A Minibinder for the Co-chaperonin GroES

GroES is the bacterial co-chaperonin that caps the folding chamber of GroEL. The site considered here combined a strand near its C-terminus, a neighbouring hydrophobic surface and a long loop bearing both charged and nonpolar side chains. All structures and all shifts in binding were computed, not measured.

Target sequence: MLRPLGDRVIIKVVELEEKTASGIVLPDSAKEKPQQGEVVAVGNGRIEDGKRVELDVKVGDQVIYSKYAGTEVKHDNQEYLILRESDILAIVE

Starting design, a minibinder of 64 residues: SAAARIRVRFLTPRPREMFLLLFFLIRQYPGAAARNIARQFLRKVPRTSESREYRRFGRRVANQ

Co-folded model of the target and the binder:
Amino acid sequence: MLRPLGDRVIIKVVELEEKTASGIVLPDSAKEKPQQGEVVAVGNGRIEDGKRVELDVKVGDQVIYSKYAGTEVKHDNQEYLILRESDILAIVE
Amino acid sequence: SAAARIRVRFLTPRPREMFLLLFFLIRQYPGAAARNIARQFLRKVPRTSESREYRRFGRRVANQ
């Protein structure tokens, strides 16, 4: 059982199939690829100025994060990724 | 439908990261969803010289 601390988030990587309609030309500057995952655990947040600052993400959220961010970990024969909240670029709701 | 309910909360203010998100998301959510996502991007991205080409692309997607 993995319980993240502070501003850390544990996700399970989601493999996606491309569904894009053809005809959209990718600019050269867009060669980096973010990744998607499902949040499985969130930390309690940091204490700032005597107040707990909770995370913007919650368990079950679909999040998009920087490629190569985070640390891989295996638990109960499953692979997870430990991110900091700052590694998460967007939530898809 | 799922496409009509897709909202994106951009957690980064950096235009390059927001642009990569836009590009990633429109490949996953085509059609009307892609137009909607592009409009969300245009509302949120900082309007700087750095973001000018990203905004041009976003407008193209929003109007396809």

In the starting model, binder Arg7, Arg9 and Leu11 made backbone hydrogen bonds with target Glu93, Ile91 and Leu89, respectively. The binder's first helix lay across the hydrophobic surface around target Ile64 and reached the long loop, which Phe57 of the binder's third helix also touched. Each variant was compared with the working design, meaning the best design up to that point.

Introducing Leu25Ile in the first helix loosened predicted binding. The leucine had rested against target Ile64, but the variant could not be placed on the target with confidence, so its contacts were unknown. Isoleucine has the same volume but branches next to the backbone, which may have suited the helix or the local packing less well.

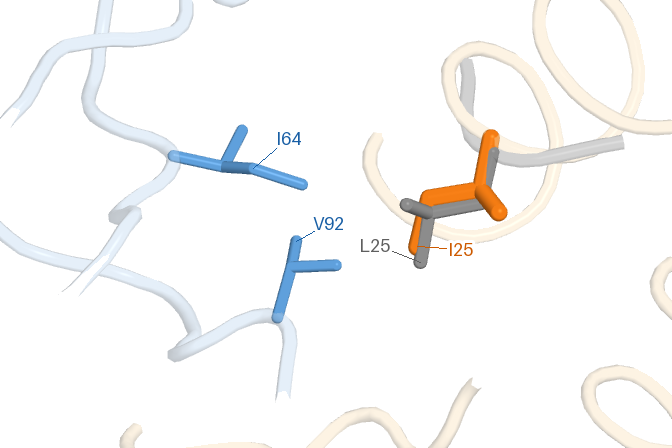
Leu25Ile, with the old side chain in gray, the new one in orange, and target Ile64 and Val92 in blue. In every panel, a dashed line is a polar contact in that particular model; the text follows the consensus of the predictions, so the two can differ.

For Phe10Tyr, in the binder's strand, computed binding moved in neither direction. Either ring only grazed target Leu89 and Ala90, so the added hydroxyl apparently had little to act on. Elsewhere, binder Glu17 met target Leu89, while binder Phe19 and Pro30 lost their packing against target Pro27 and Lys19. The change was not kept.

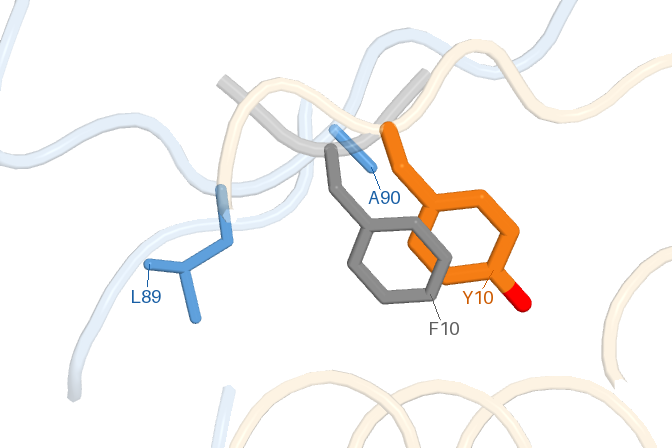
Phe10Tyr beside target Leu89 and Ala90.

The Arg5Asn variant was expected to bind more tightly, and it became the working design. In the loop before the binder's strand, arginine had only brushed target Glu93, and asparagine made no lasting contact with the target. Binder Leu11 gained packing against target Ile88, so the benefit may have been indirect; the contacts at position 5 did not explain it.

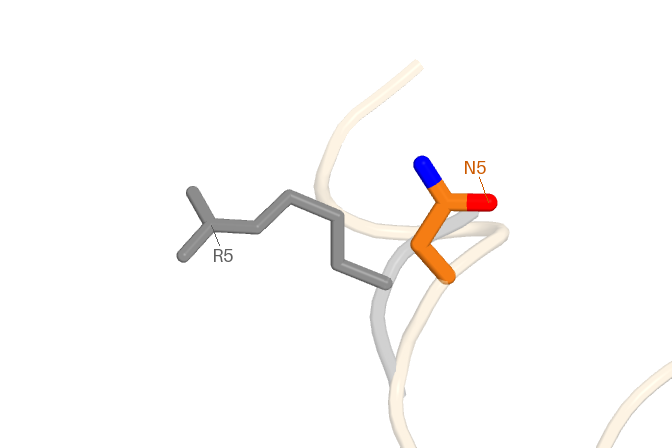
Arg5Asn, with no target residue near enough to be drawn.

When Gln28Trp was introduced, predicted binding became far looser, and glutamine was retained. It had lain against target Leu16 near the end of the first helix. No reliable arrangement of the complex emerged with tryptophan. The large indole may have found no room beside the target loop, although no specific clash could be established.

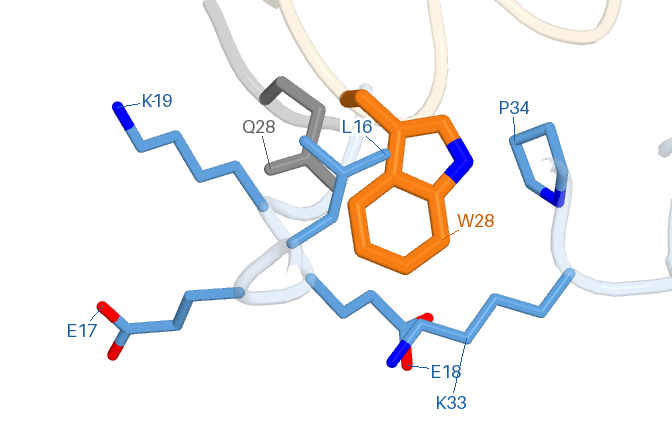
Gln28Trp with target Leu16, Glu17, Glu18, Lys19, Lys33 and Pro34.

Arg27Tyr, also in the first helix, moved computed binding downward and was set aside. Arginine had formed a salt bridge with target Glu18, whereas tyrosine leaned on target Leu26. Binder Phe19 also lost its contact with target Pro27. The new nonpolar contact seemed a poor exchange for a pair of opposite charges.

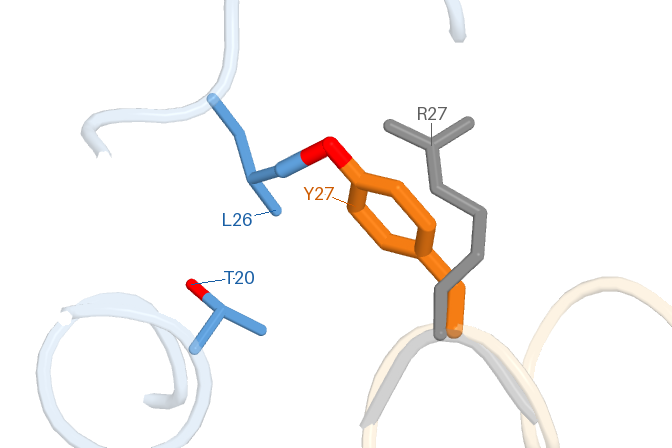
Arg27Tyr near target Thr20 and Leu26, with the old binder superimposed on the new pose.

The Phe23Val variant was predicted to hold the target more tightly and was carried forward. Phenylalanine in the first helix had pressed against target Leu26, which the smaller valine scarcely reached. Binder Thr12 gained a backbone hydrogen bond with target Leu89, while binder Leu11 lost its packing against target Ile88. Removing the ring may have let the binder settle differently and extend its backbone pairing.

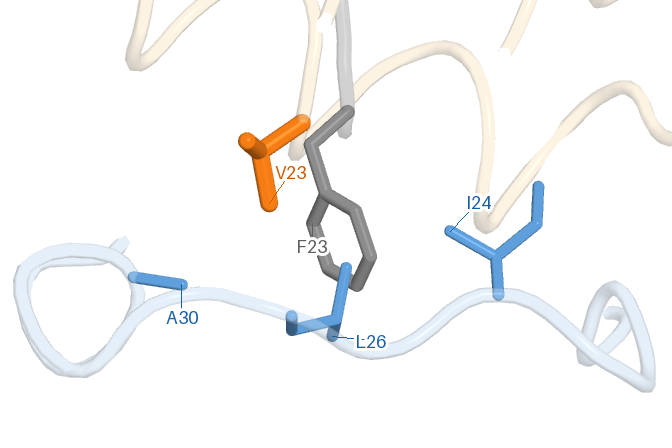
Phe23Val with target Ile24, Leu26 and Ala30.

Introducing Phe24Leu at the next position gave looser modelled binding, so phenylalanine stayed. Its ring had spanned target Leu16, Pro34 and Ile64; leucine held on to Pro34 and Ile64 but lost Leu16. Hydrophobic character alone was apparently insufficient on a patch broad enough for an aromatic ring.

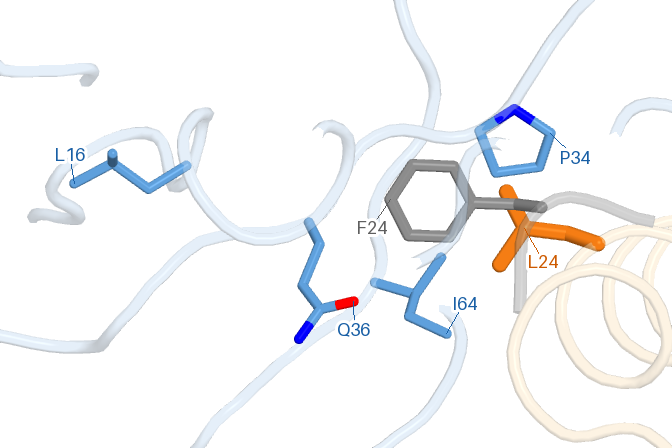
Phe24Leu among target Leu16, Pro34, Gln36 and Ile64.

Arg27Tyr, tried again with Val23 now in the binder, sent predicted binding downward and was not adopted. Arginine had paired with target Glu18, made a backbone hydrogen bond with target Lys19 and touched target Leu26, though it lay near the like charge of target Lys33. Tyrosine hydrogen-bonded to the backbone of target Lys19 and rested on target Ala21. Binder Leu20 gained contact with target Ser29, and binder Pro30 parted from target Lys19. The lost salt bridge, common to both tyrosine variants, was the likeliest cause.

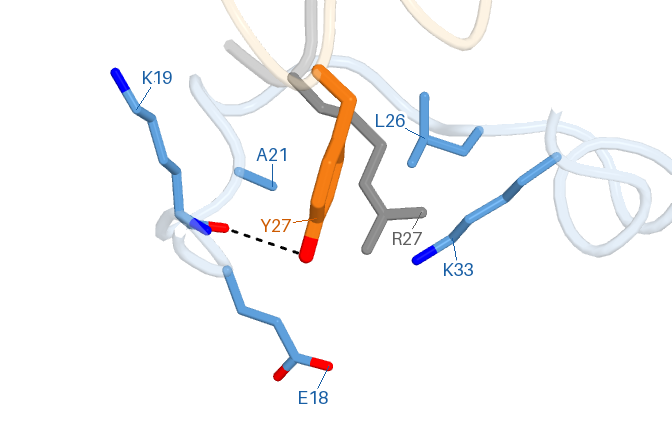
Arg27Tyr with target Glu18, Lys19, Ala21, Leu26 and Lys33.

The Leu21Val variant was expected to bind more tightly and became the working design. From the first helix, valine met the same target residues as leucine had: Ile64, Leu89 and Ala90. New packing appeared elsewhere, with binder Leu11, Leu20 and Phe24 reaching target Ile88, Pro34 and Gln36, respectively. A shorter side chain plausibly allowed the surrounding surfaces to close together.

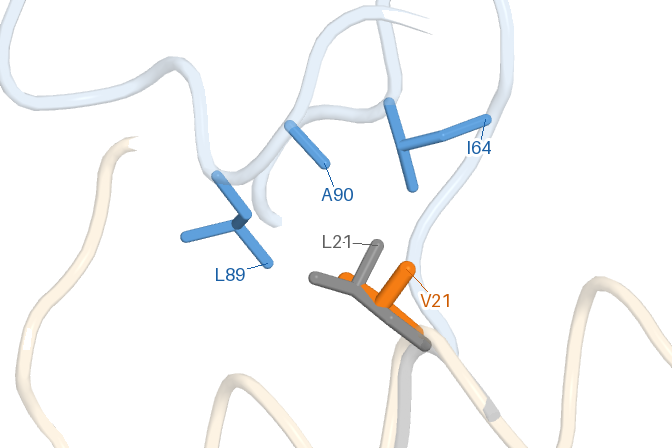
Leu21Val against target Ile64, Leu89 and Ala90.

With Lys44Arg introduced in the second helix, predicted binding held steady, and the change was not kept. Neither side chain made a persistent contact with the target, and the exchange preserved the positive charge, so there was little reason for the interface to respond.

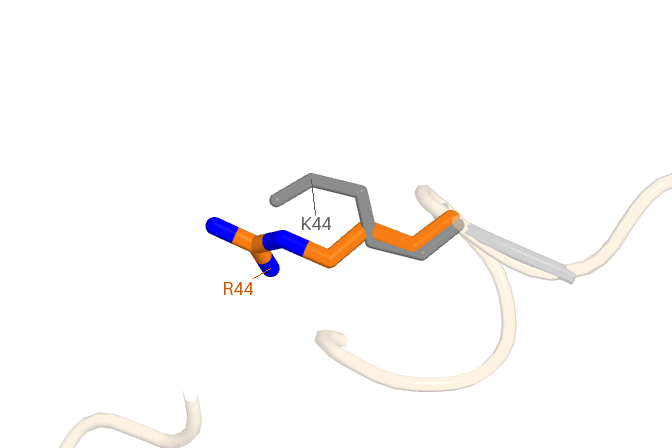
Lys44Arg, with no target residue close enough to be shown.

Ser49Pro, in the third helix, produced no clear shift in computed binding, and serine remained. Neither residue engaged the target steadily. Binder Arg16 lost its salt bridge with target Glu32, and binder Arg27 lost backbone pairing with target Lys19 and Thr20, which suggested that these particular contacts contributed little.

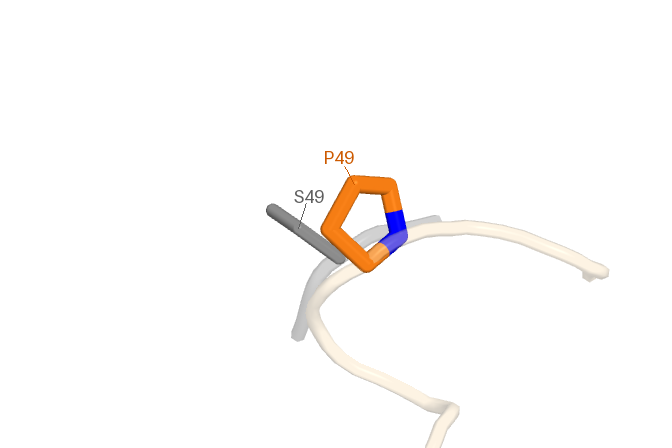
Ser49Pro, with no target residue within drawing range.

The Arg27Lys variant was expected to bind about as tightly as the working design, which therefore stood. Lysine kept the salt bridge with target Glu18 and remained near target Lys33. It touched target Leu26 but gave up arginine's hydrogen bonds with target Lys19 and Thr20, and the bridge between binder Arg16 and target Glu32 also lapsed. Read beside the tyrosine variants, this pointed to positive charge as the useful property at position 27.

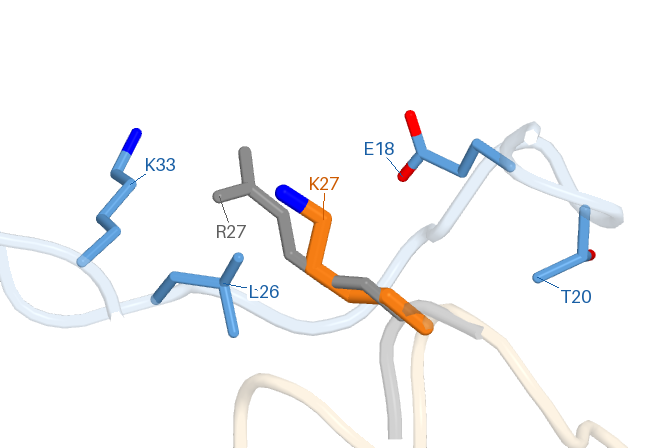
Arg27Lys with target Glu18, Thr20, Leu26 and Lys33.

Introducing Glu17Arg in the first helix left modelled binding level, and it was not carried forward. Both side chains lay against target Leu89, and arginine added a salt bridge with target Glu32. However, binder Thr12 lost its backbone bond with target Leu89, and binder Val21 lost contact with target Ile64. The gain and the losses may have cancelled.

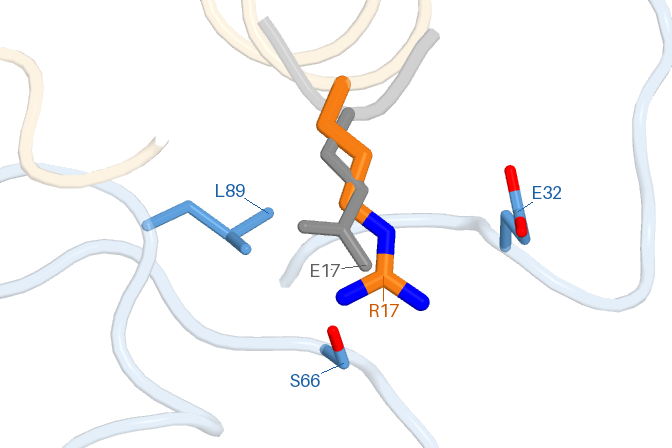
Glu17Arg near target Glu32, Ser66 and Leu89.

For Arg16Tyr, early in the same helix, predicted binding went neither up nor down, and arginine stayed. Its salt bridge with target Glu32 gave way to glancing contact with target residues Ser29 through Glu32, while binder Gln64 came to rest on target Ile24. The bridge again appeared dispensable, as charge pairs often are when water competes for them.

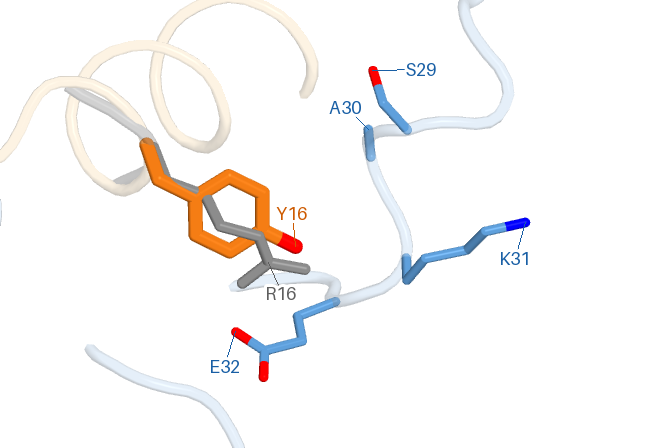
Arg16Tyr beside target Ser29, Ala30, Lys31 and Glu32.

The Arg9Ser variant was predicted to bind about equally well and was not adopted. In the binder's strand, arginine had lain along target Ile91 and Glu93, close to the like charge of target Lys58. Serine lost both the packing and that possible repulsion, and it hydrogen-bonded to target Glu93. The backbone bond with target Ile91 survived, which may have been what mattered.

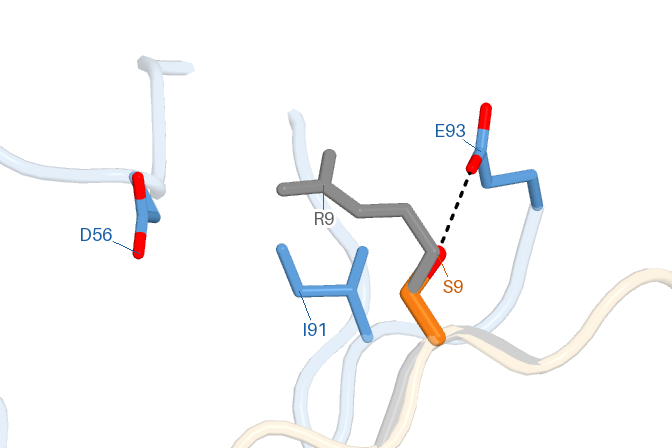
Arg9Ser with target Asp56, Ile91 and Glu93.

When Arg9His was introduced, computed binding stayed steady, leaving the working design unchanged. Of arginine's contacts, histidine kept only the backbone bond with target Ile91, while binder Leu11 gained packing against target Asp56. Since arginine, serine and histidine fared alike, this position probably acted mainly through its backbone.

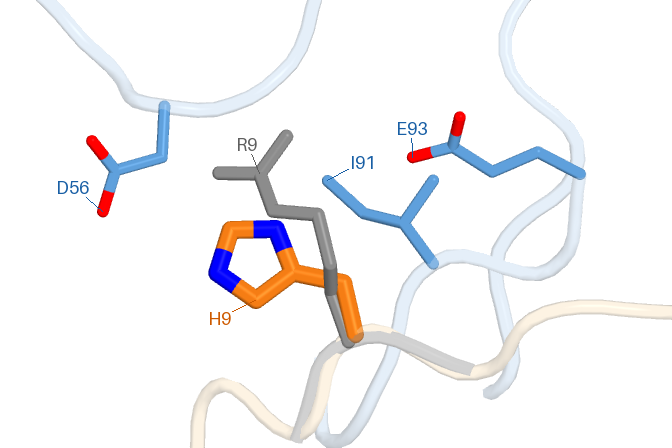
Arg9His with target Asp56, Ile91 and Glu93.

The best design overall was Arg5Asn/Leu21Val/Phe23Val. It was predicted to bind far better than the starting design, and its interface was modelled with confidence.

Final sequence: SAAANIRVRFLTPRPREMFLVLVFLIRQYPGAAARNIARQFLRKVPRTSESREYRRFGRRVANQ

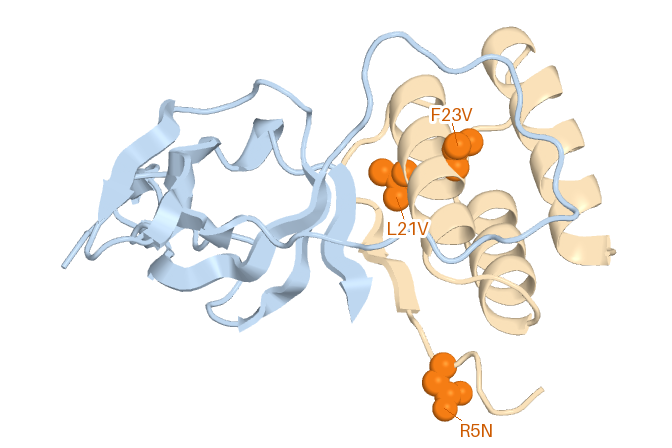
The whole final complex, with the target in pale blue, the binder in pale orange and the side chains of Arg5Asn/Leu21Val/Phe23Val as orange spheres.

Taken together, the predictions favored a binder that paired its backbone with target Leu89, Ile91 and Glu93, through binder positions 7, 9, 11 and 12, and laid a closely fitted helix over the adjoining hydrophobic surface. On that helix they favored a small nonpolar valine at both 21 and 23, an aromatic ring at 24 spanning target Leu16, Pro34 and Ile64, and leucine over isoleucine at 25. Position 27 was best served by a positive side chain, arginine or lysine, facing target Glu18. At the margin of the interface, asparagine was preferred to arginine at binder position 5, for reasons that remained unclear. Binder Phe57 covered target Ile24, Leu26 and Pro27 in the final model, but its contribution was never tested.

The predictions tolerated the changes tried at binder positions 9, 10, 16, 17, 44 and 49. They argued against shrinking the ring at 24 to leucine, placing isoleucine at 25, trading the charge at 27 for tyrosine and, most strongly, replacing the glutamine at 28 with a bulky tryptophan.